Student: The target is an EscU/YscU/HrcU family switch protein of the type III secretion export apparatus, from Enterobacterales.

Target sequence: MEYSTQELLDEPMKKVIRDSSAVIVNPTHVAIGIYFDPDNGIMPLVSLKCINDKALAVKAYAKKVGTPVVRYPELARKLYHKYHLFDVMIDQDLLNVMDILIWLKKIEIEGLLRDEMDYTCH

Starting nanobody, numbered sequentially: QVQLVESGGGLVQAGGSLRLSCAASGSTSSIYMEGWYRQAPGKERELVAAILIRGGITYYADSVKGRFTISRDNAKNTVYLQMNSLKPEDTAVYYCAAKSRLSNRRYWGQGTQVTVSS

In silico complex, binder last:
């Protein structure tokens, strides 16, 4: 069963999802949007923070519109607790998020991008 | 440093409208986000609306969607909150806030009182 994006997401949130570079998820609990706009001098920042039903709606809409969804539960939880909405990434989190964005770009160029990507570096 | 000065608050009847303004001055070139928060008596300050100065991304709290509009006049270095269809539960002190790309610190204005009567 799909969640209705009209019940949980308004047009501004849909635009945030479309314009985000990635959505980092803990599958059923947390969704964290990452917005990166280097052309305007903006380092990666938290574009959305959602939990539970809204996180599921965000994930579903991101898949529908082609915004990369990255499964990385530990990072999703860390970012949820450490950063406020529209905070820029700092320190090791900046490096980790940049690694994800570079990885996604490589996958996109190679034509291997899928609805949900699993980022488990162990 | 950045200074933020709010104006436009006041008393209005339910169903009415107000437009809040926030003029920014000082070292504003590093500001990438501006927003409006509100705090009702006995409640925590909550984010009401925000705008990324570049990129055109906006945010609205669920309680104000469809009624409030945030906008920015870059020439005047001023952000606005157009508040329509006001309800008594919108009564609060409204604060302008800005974020610098140099840190995650928020700059705050002094606040302006909005009171919506039945």
């Amino acid at each position: 069963m799909e969640y209705s994006t009209q019940e949980l997401l308004d047009e501004p949130m849909k635009k945030v999802i479309r314009d985000s570079s990635a959505v980092i998820v803990n599958p059923t609990h947390v969704a964290i949007g990452i917005y990166f706009d280097p052309d305007n001098g903006i380092m990666p920042l938290v574009s959305l923070k959602c939990i539970n039903d809204k996180a599921l709606a965000v994930k579903a809409y991101a898949k529908k519109v082609g915004t990369p969804v990255v499964r990385y539960p530990e990072l999703a939880r860390k970012l949820y607790h450490k950063y406020h909405l529209f905070d820029v990434m700092i320190d090791q989190d900046l490096l980790n998020v940049m690694d994800i964005l570079i990885w996604l770009k490589k996958i996109e160029i190679e034509g291997l991008l899928r609805d949900e990507m699993d980022y488990t570096c162990h | 440093q950045v200074q933020l000065v709010e104006s436009g608050g006041g008393l209005v009847q339910a169903g009415g409208s107000l437009r809040l303004s926030c003029a920014a001055s000082g070292s504003t070139s590093s500001i990438y986000m501006e927003g409006w928060y509100r705090q009702a008596p006995g409640k925590e300050r909550e984010l009401v609306a925000a705008i990324l100065i570049r990129g055109g991304i906006t945010y609205y709290a669920d309680s104000v969607k469809g009624r409030f509009t945030i906008s920015r006049d870059n020439a005047k270095n001023t952000v606005y909150l157009q508040m329509n269809s006001l309800k008594p539960e919108d009564t609060a002190v409204y604060y302008c806030a800005a974020k610098s790309r140099l840190s995650n610190r928020r700059y705050w204005g002094q606040g302006t009182q909005v009171t919506v009567s039945s």

Tutor: All the structures and binding effects we discuss are computed, not measured.

Student: The first round changes the binder's isoleucine 57 to aspartate. This CDR2 residue rests against target Val16 and Tyr35. How would you describe the impact on binding?

Tutor: Strongly negative, most likely. No reliable pose emerges, probably because a charge suits that hydrophobic patch poorly. The starting design remains the current lead.

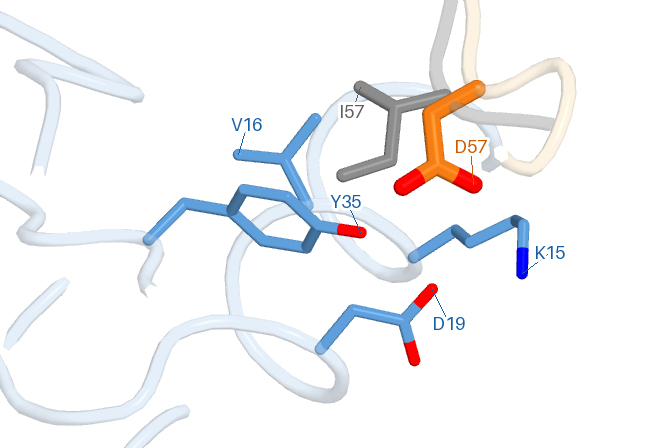
Isoleucine 57 to aspartate, overlaid on the earlier pose near target Val16 and Tyr35, with the old side chain gray, the new orange and target residues blue. These views use one predicted model apiece and draw its polar contacts as dashes; the text goes by what most predictions agree on, which may be fewer bonds.

Student: Next, CDR2 takes leucine 52 to phenylalanine and glycine 55 to phenylalanine. Leu52 contacts target Tyr35 and Phe86, while Gly55 grazes Lys15, Asp19 and Tyr35. Does the variant gain or lose affinity?

Tutor: It loses much predicted affinity and finds no dependable pose. The rings may crowd the site, though neither can be blamed individually. We drop both.

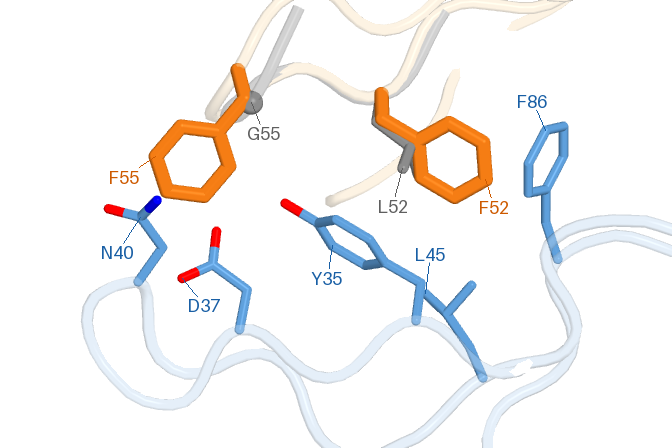
Leucine 52 and glycine 55 to phenylalanine, overlaid on the earlier pose near target Tyr35 and Phe86.

Student: In CDR3, Lys99 forms a salt bridge with target Asp87. Could lysine 99 to phenylalanine cost the binder some grip?

Tutor: Yes, the predicted grip loosens sharply, leaving the pose uncertain. A bulky, uncharged ring presumably fits this polar spot badly. Lysine stays.

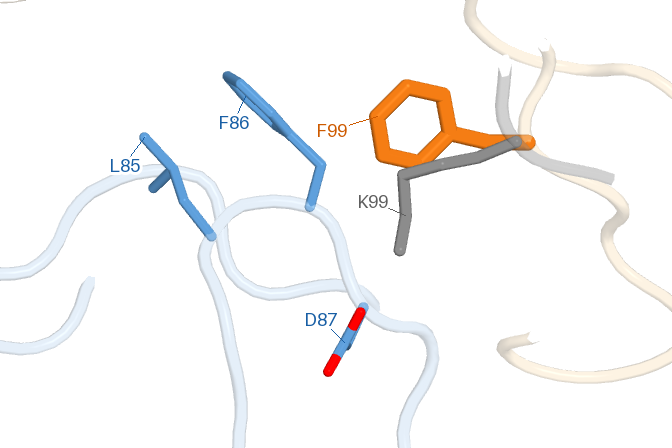
Lysine 99 to phenylalanine, beside target Phe86 and Asp87.

Student: What impact does lysine 99 to arginine have at that same salt bridge?

Tutor: Very negative, most likely, again without a trustworthy pose. Arginine keeps the charge, so lysine's slimmer shape may matter too. The current lead stands.

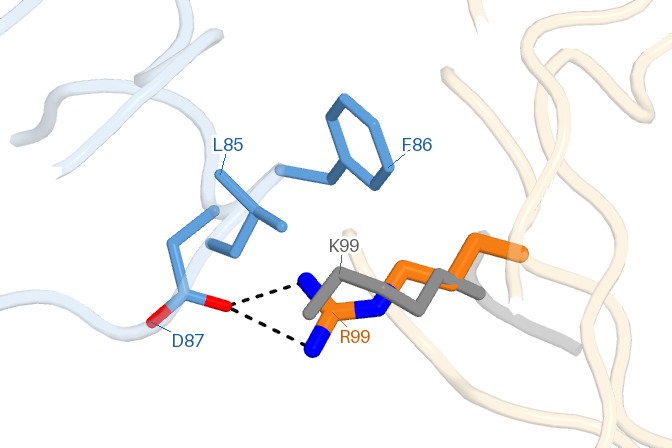
Lysine 99 to arginine, beside target Phe86 and Asp87.

Student: Now CDR2 takes glycine 56 to aspartate and threonine 58 to isoleucine. Gly56 brushes target Lys15, and Thr58 brushes Pro12 and Val16. Is affinity gained or lost?

Tutor: It is gained, in the prediction. Asp56 makes a backbone hydrogen bond to target Lys15, while Ile58 still only skims its neighbours. Binder Ile53 picks up target Tyr35 and Ile42, and binder Leu52 leaves Tyr35. The loop may sit better, but credit belongs to the pair. Both enter the current lead.

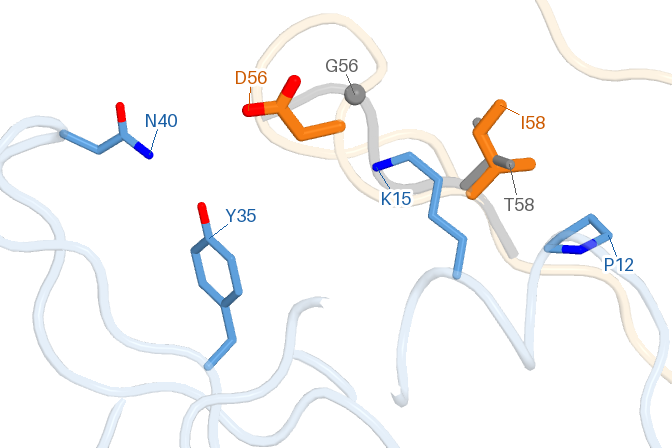
Glycine 56 to aspartate and threonine 58 to isoleucine, near target Pro12 and Lys15.

Student: Binder Lys99 now bonds to target Asp87 and the Phe86 backbone. Its CDR3 neighbour Asn104 lies against Asp87 and hydrogen-bonds to the Val88 backbone. Could lysine 99 to aspartate with asparagine 104 to lysine weaken the grip?

Tutor: Yes, severely, by prediction, and no convincing pose remains. Asp99 might repel target Asp87, and Lys104 might miss the backbone bond. Neither is kept.

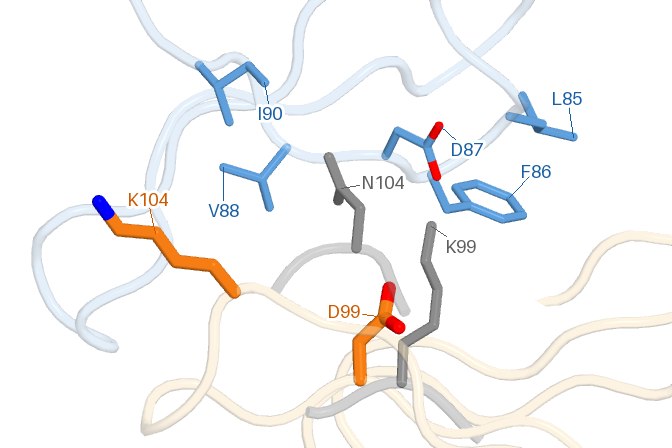
Lysine 99 to aspartate and asparagine 104 to lysine, near target Phe86, Asp87 and Val88.

Student: Binder Ile57 currently touches target Tyr35 and Phe86. How would you describe the impact of isoleucine 57 to leucine?

Tutor: Positive, most likely. Leu57 holds both contacts and adds target Lys15, Val16 and Asp19. Binder Leu52 regains Tyr35, although Ile53's packing and Asp56's bond lapse. Branching farther from the backbone seems to fill this patch better. Leu57 joins the current lead.

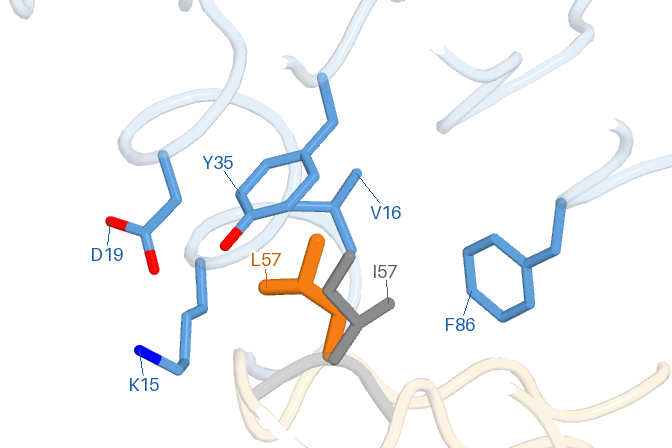
Isoleucine 57 to leucine, among target Lys15, Val16, Asp19, Tyr35 and Phe86.

Student: In CDR1, Tyr32 leans on target Leu45 and Val88 and hydrogen-bonds to the Phe86 backbone. Does tyrosine 32 to asparagine gain or lose affinity?

Tutor: It gains a great deal of predicted affinity. Asn32 merely grazes target Ile42, so its own contacts don't explain this. Binder Lys99 trades its salt bridge for a bond to the target's Phe86 backbone, Arg106 bonds to the Leu85 backbone, and Asp56 recovers Lys15. Perhaps removing the ring lets the loops settle. This becomes the current lead.

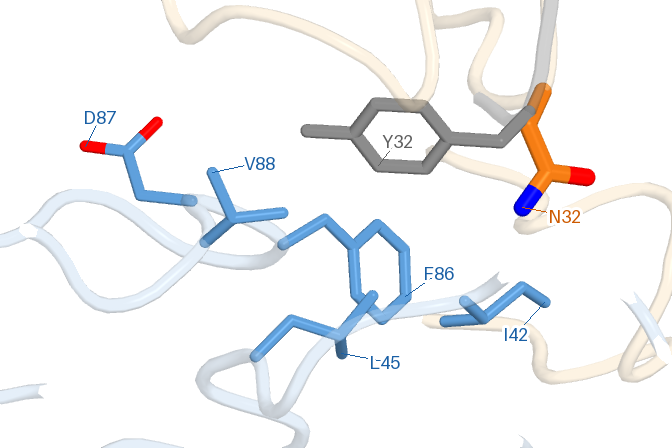
Tyrosine 32 to asparagine, near target Ile42, Leu45, Phe86 and Val88.

Student: Binder Leu57 sits against target Val16, Tyr35 and Phe86, and Asn104 still holds Asp87 and Val88. Could leucine 57 to valine with asparagine 104 to phenylalanine cost some grip?

Tutor: Yes, the modelled grip loosens greatly, with no settled pose. Valine may fall short, and phenylalanine's ring cannot make asparagine's hydrogen bond. Either could be responsible, and both are discarded.

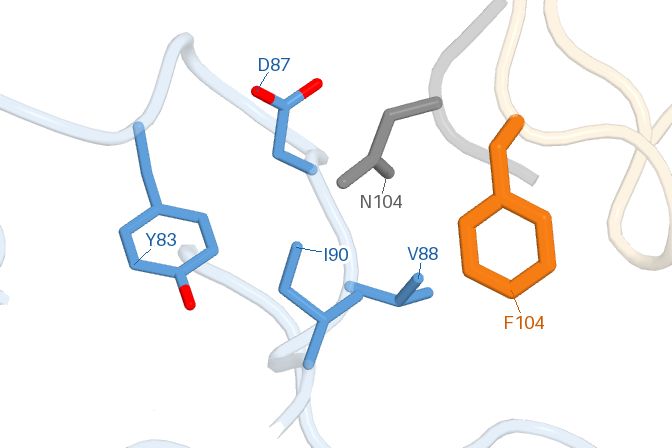
Asparagine 104 to phenylalanine, overlaid on the earlier pose near target Asp87 and Val88.

Student: Ala50 in CDR2 touches target Phe86, whose backbone bonds to binder Lys99. What is the impact of alanine 50 to isoleucine with lysine 99 to arginine?

Tutor: Heavily negative, most likely. Both new residues keep those contacts, but binder Gly55 loses its bond to target Lys15, and Arg106 its bond to Leu85. Added bulk may displace the binder, though arginine alone already fared badly. We keep neither.

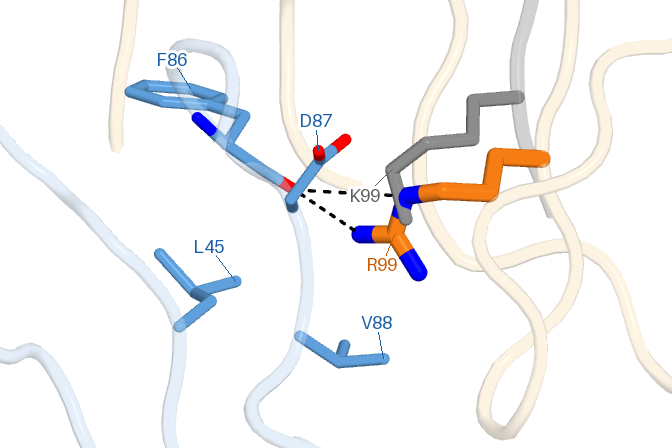
Lysine 99 to arginine, near target Phe86 and Asp87.

Student: Does alanine 50 to serine, at that same Phe86 contact, gain or lose affinity?

Tutor: Neither; predicted affinity is roughly conserved. Ser50 still meets target Phe86, and binder Arg101 now touches Ile42. Serine is probably small enough to fit. The current lead keeps alanine.

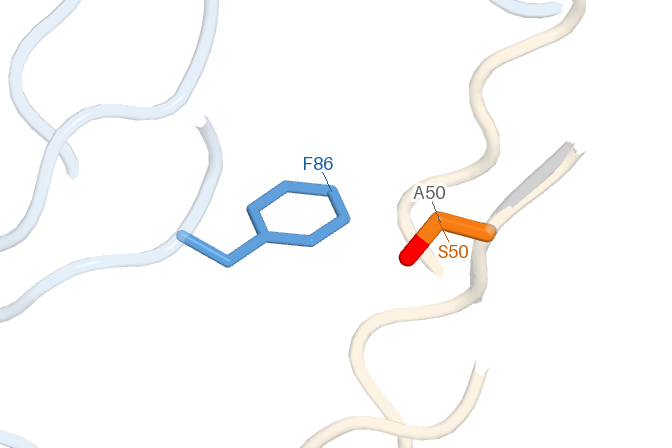
Alanine 50 to serine, beside target Phe86.

Student: Could asparagine 104 to threonine, where the binder meets target Asp87 and the Val88 backbone, cost some grip?

Tutor: Yes, a lot, according to the prediction. Thr104 gives up both contacts and just brushes target Ile90. Binder Lys99 swaps its backbone bond for the Asp87 salt bridge, and Gly55 and Asp56 release target Lys15. Asparagine's amide appears to anchor the pose, so it stays.

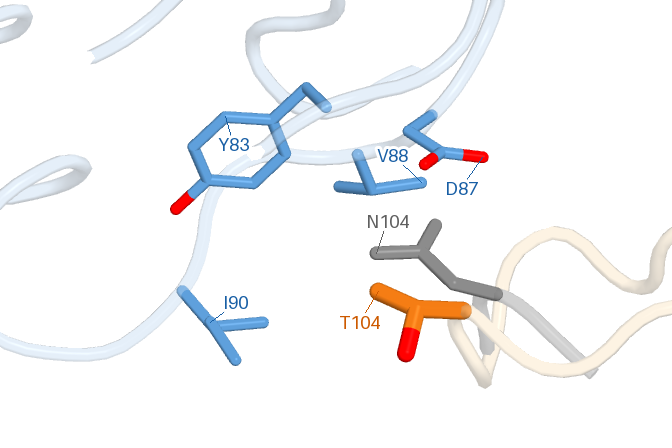
Asparagine 104 to threonine, near target Asp87, Val88 and Ile90.

Student: Ile51 in CDR2 hardly reaches target Phe86. How would you describe the impact of isoleucine 51 to valine?

Tutor: Negligible, most likely. Val51 is just as peripheral, which may explain the tolerance, and binder Arg54 adds contact with target Asn40. The current lead is unchanged.

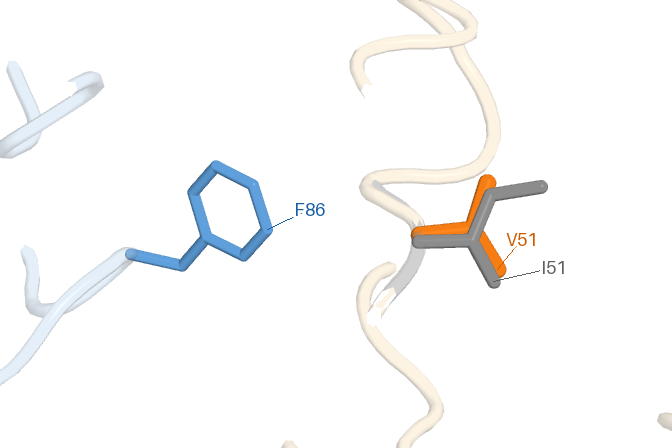
Isoleucine 51 to valine, near target Phe86.

Student: Met33 in CDR1 and Ala50 both press on target Phe86. With methionine 33 to isoleucine and alanine 50 to isoleucine, is affinity gained or lost?

Tutor: Much is lost, as computed. Ile50 still touches Phe86, but Ile33 has no lasting contact. Despite new contacts elsewhere, the binder's bonds to target Lys15 and packing on Pro12 disappear. Lost reach at 33 or crowding at 50 could be the cause. Both are dropped.

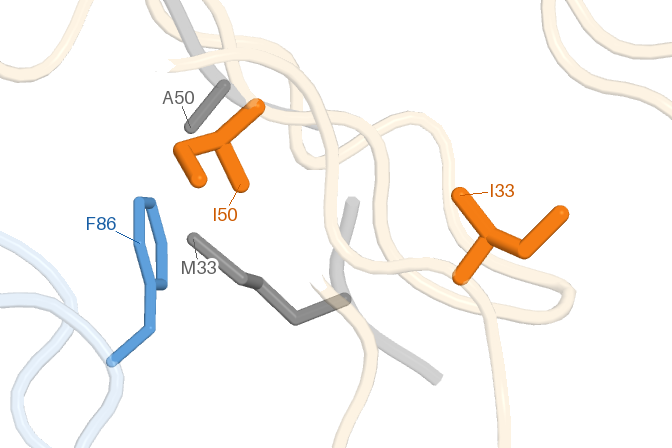
Methionine 33 and alanine 50 to isoleucine, around target Phe86.

Student: Could alanine 50 to phenylalanine alone, facing target Phe86, loosen the grip?

Tutor: Yes, the predicted grip weakens greatly. Phe50 and binder Tyr59 contact Phe86, but binder Leu52 loses target Leu45 and Phe86, and Arg54 loses Ile42. The ring probably wedges CDR2 away, which fits the tolerance for serine. Alanine stays.

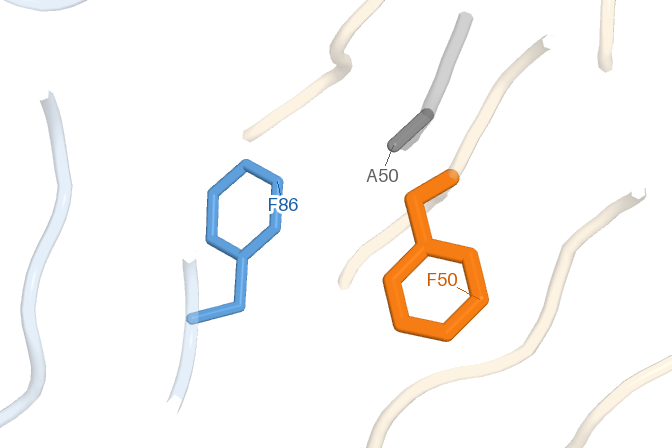
Alanine 50 to phenylalanine, against target Phe86.

Student: Arg54 in CDR2 lies along target Ile42. What impact does arginine 54 to leucine have?

Tutor: Negligible, most likely. Leu54 keeps that contact, suggesting that nonpolar packing matters here more than charge. The current lead retains arginine.

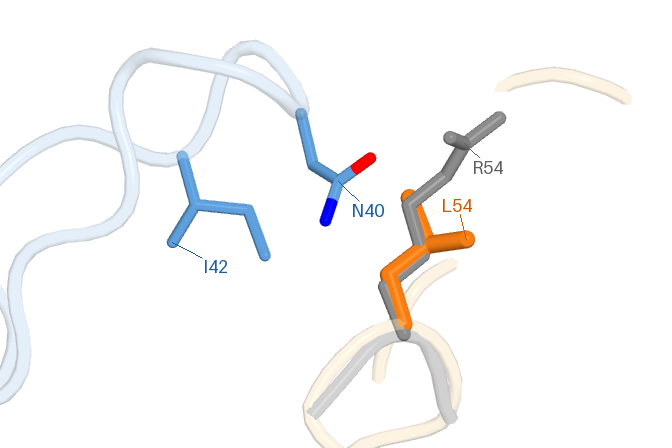
Arginine 54 to leucine, near target Asn40 and Ile42.

Student: Which design is best overall?

Tutor: The one carrying tyrosine 32 to asparagine, glycine 56 to aspartate, isoleucine 57 to leucine and threonine 58 to isoleucine. It has a confidently modelled interface and is predicted to bind far better than the start.

Final sequence: QVQLVESGGGLVQAGGSLRLSCAASGSTSSINMEGWYRQAPGKERELVAAILIRGDLIYYADSVKGRFTISRDNAKNTVYLQMNSLKPEDTAVYYCAAKSRLSNRRYWGQGTQVTVSS

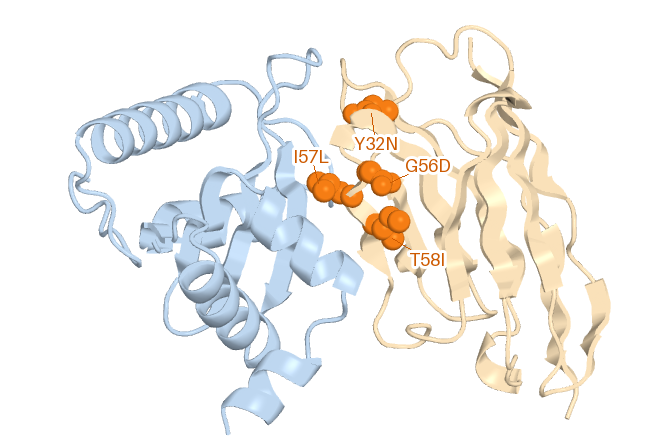
The final complex, with the target pale blue, the binder pale orange and the changed side chains as orange spheres.

Student: So what does this target want from a binder?

Tutor: The predictions favor hydrophobic packing around target Phe86 and Tyr35, supplied by binder Met33, Leu52 and Leu57, with small alanine or serine at 50. They favor Lys99, Asn104 and Arg106 hydrogen-bonding to the target backbone from Leu85 to Val88, with Arg106 also pairing with Asp87. Binder Gly55 and Asp56 hold target Lys15, Ile58 meets Pro12, and framework Asp62 pairs with Lys54.

Asparagine is preferred over tyrosine at binder position 32, while 51 and 54 tolerate the hydrophobic swaps tried. The predictions discourage aspartate at 57, bulk at 50, and replacing Lys99 or Asn104, even with chemically similar residues.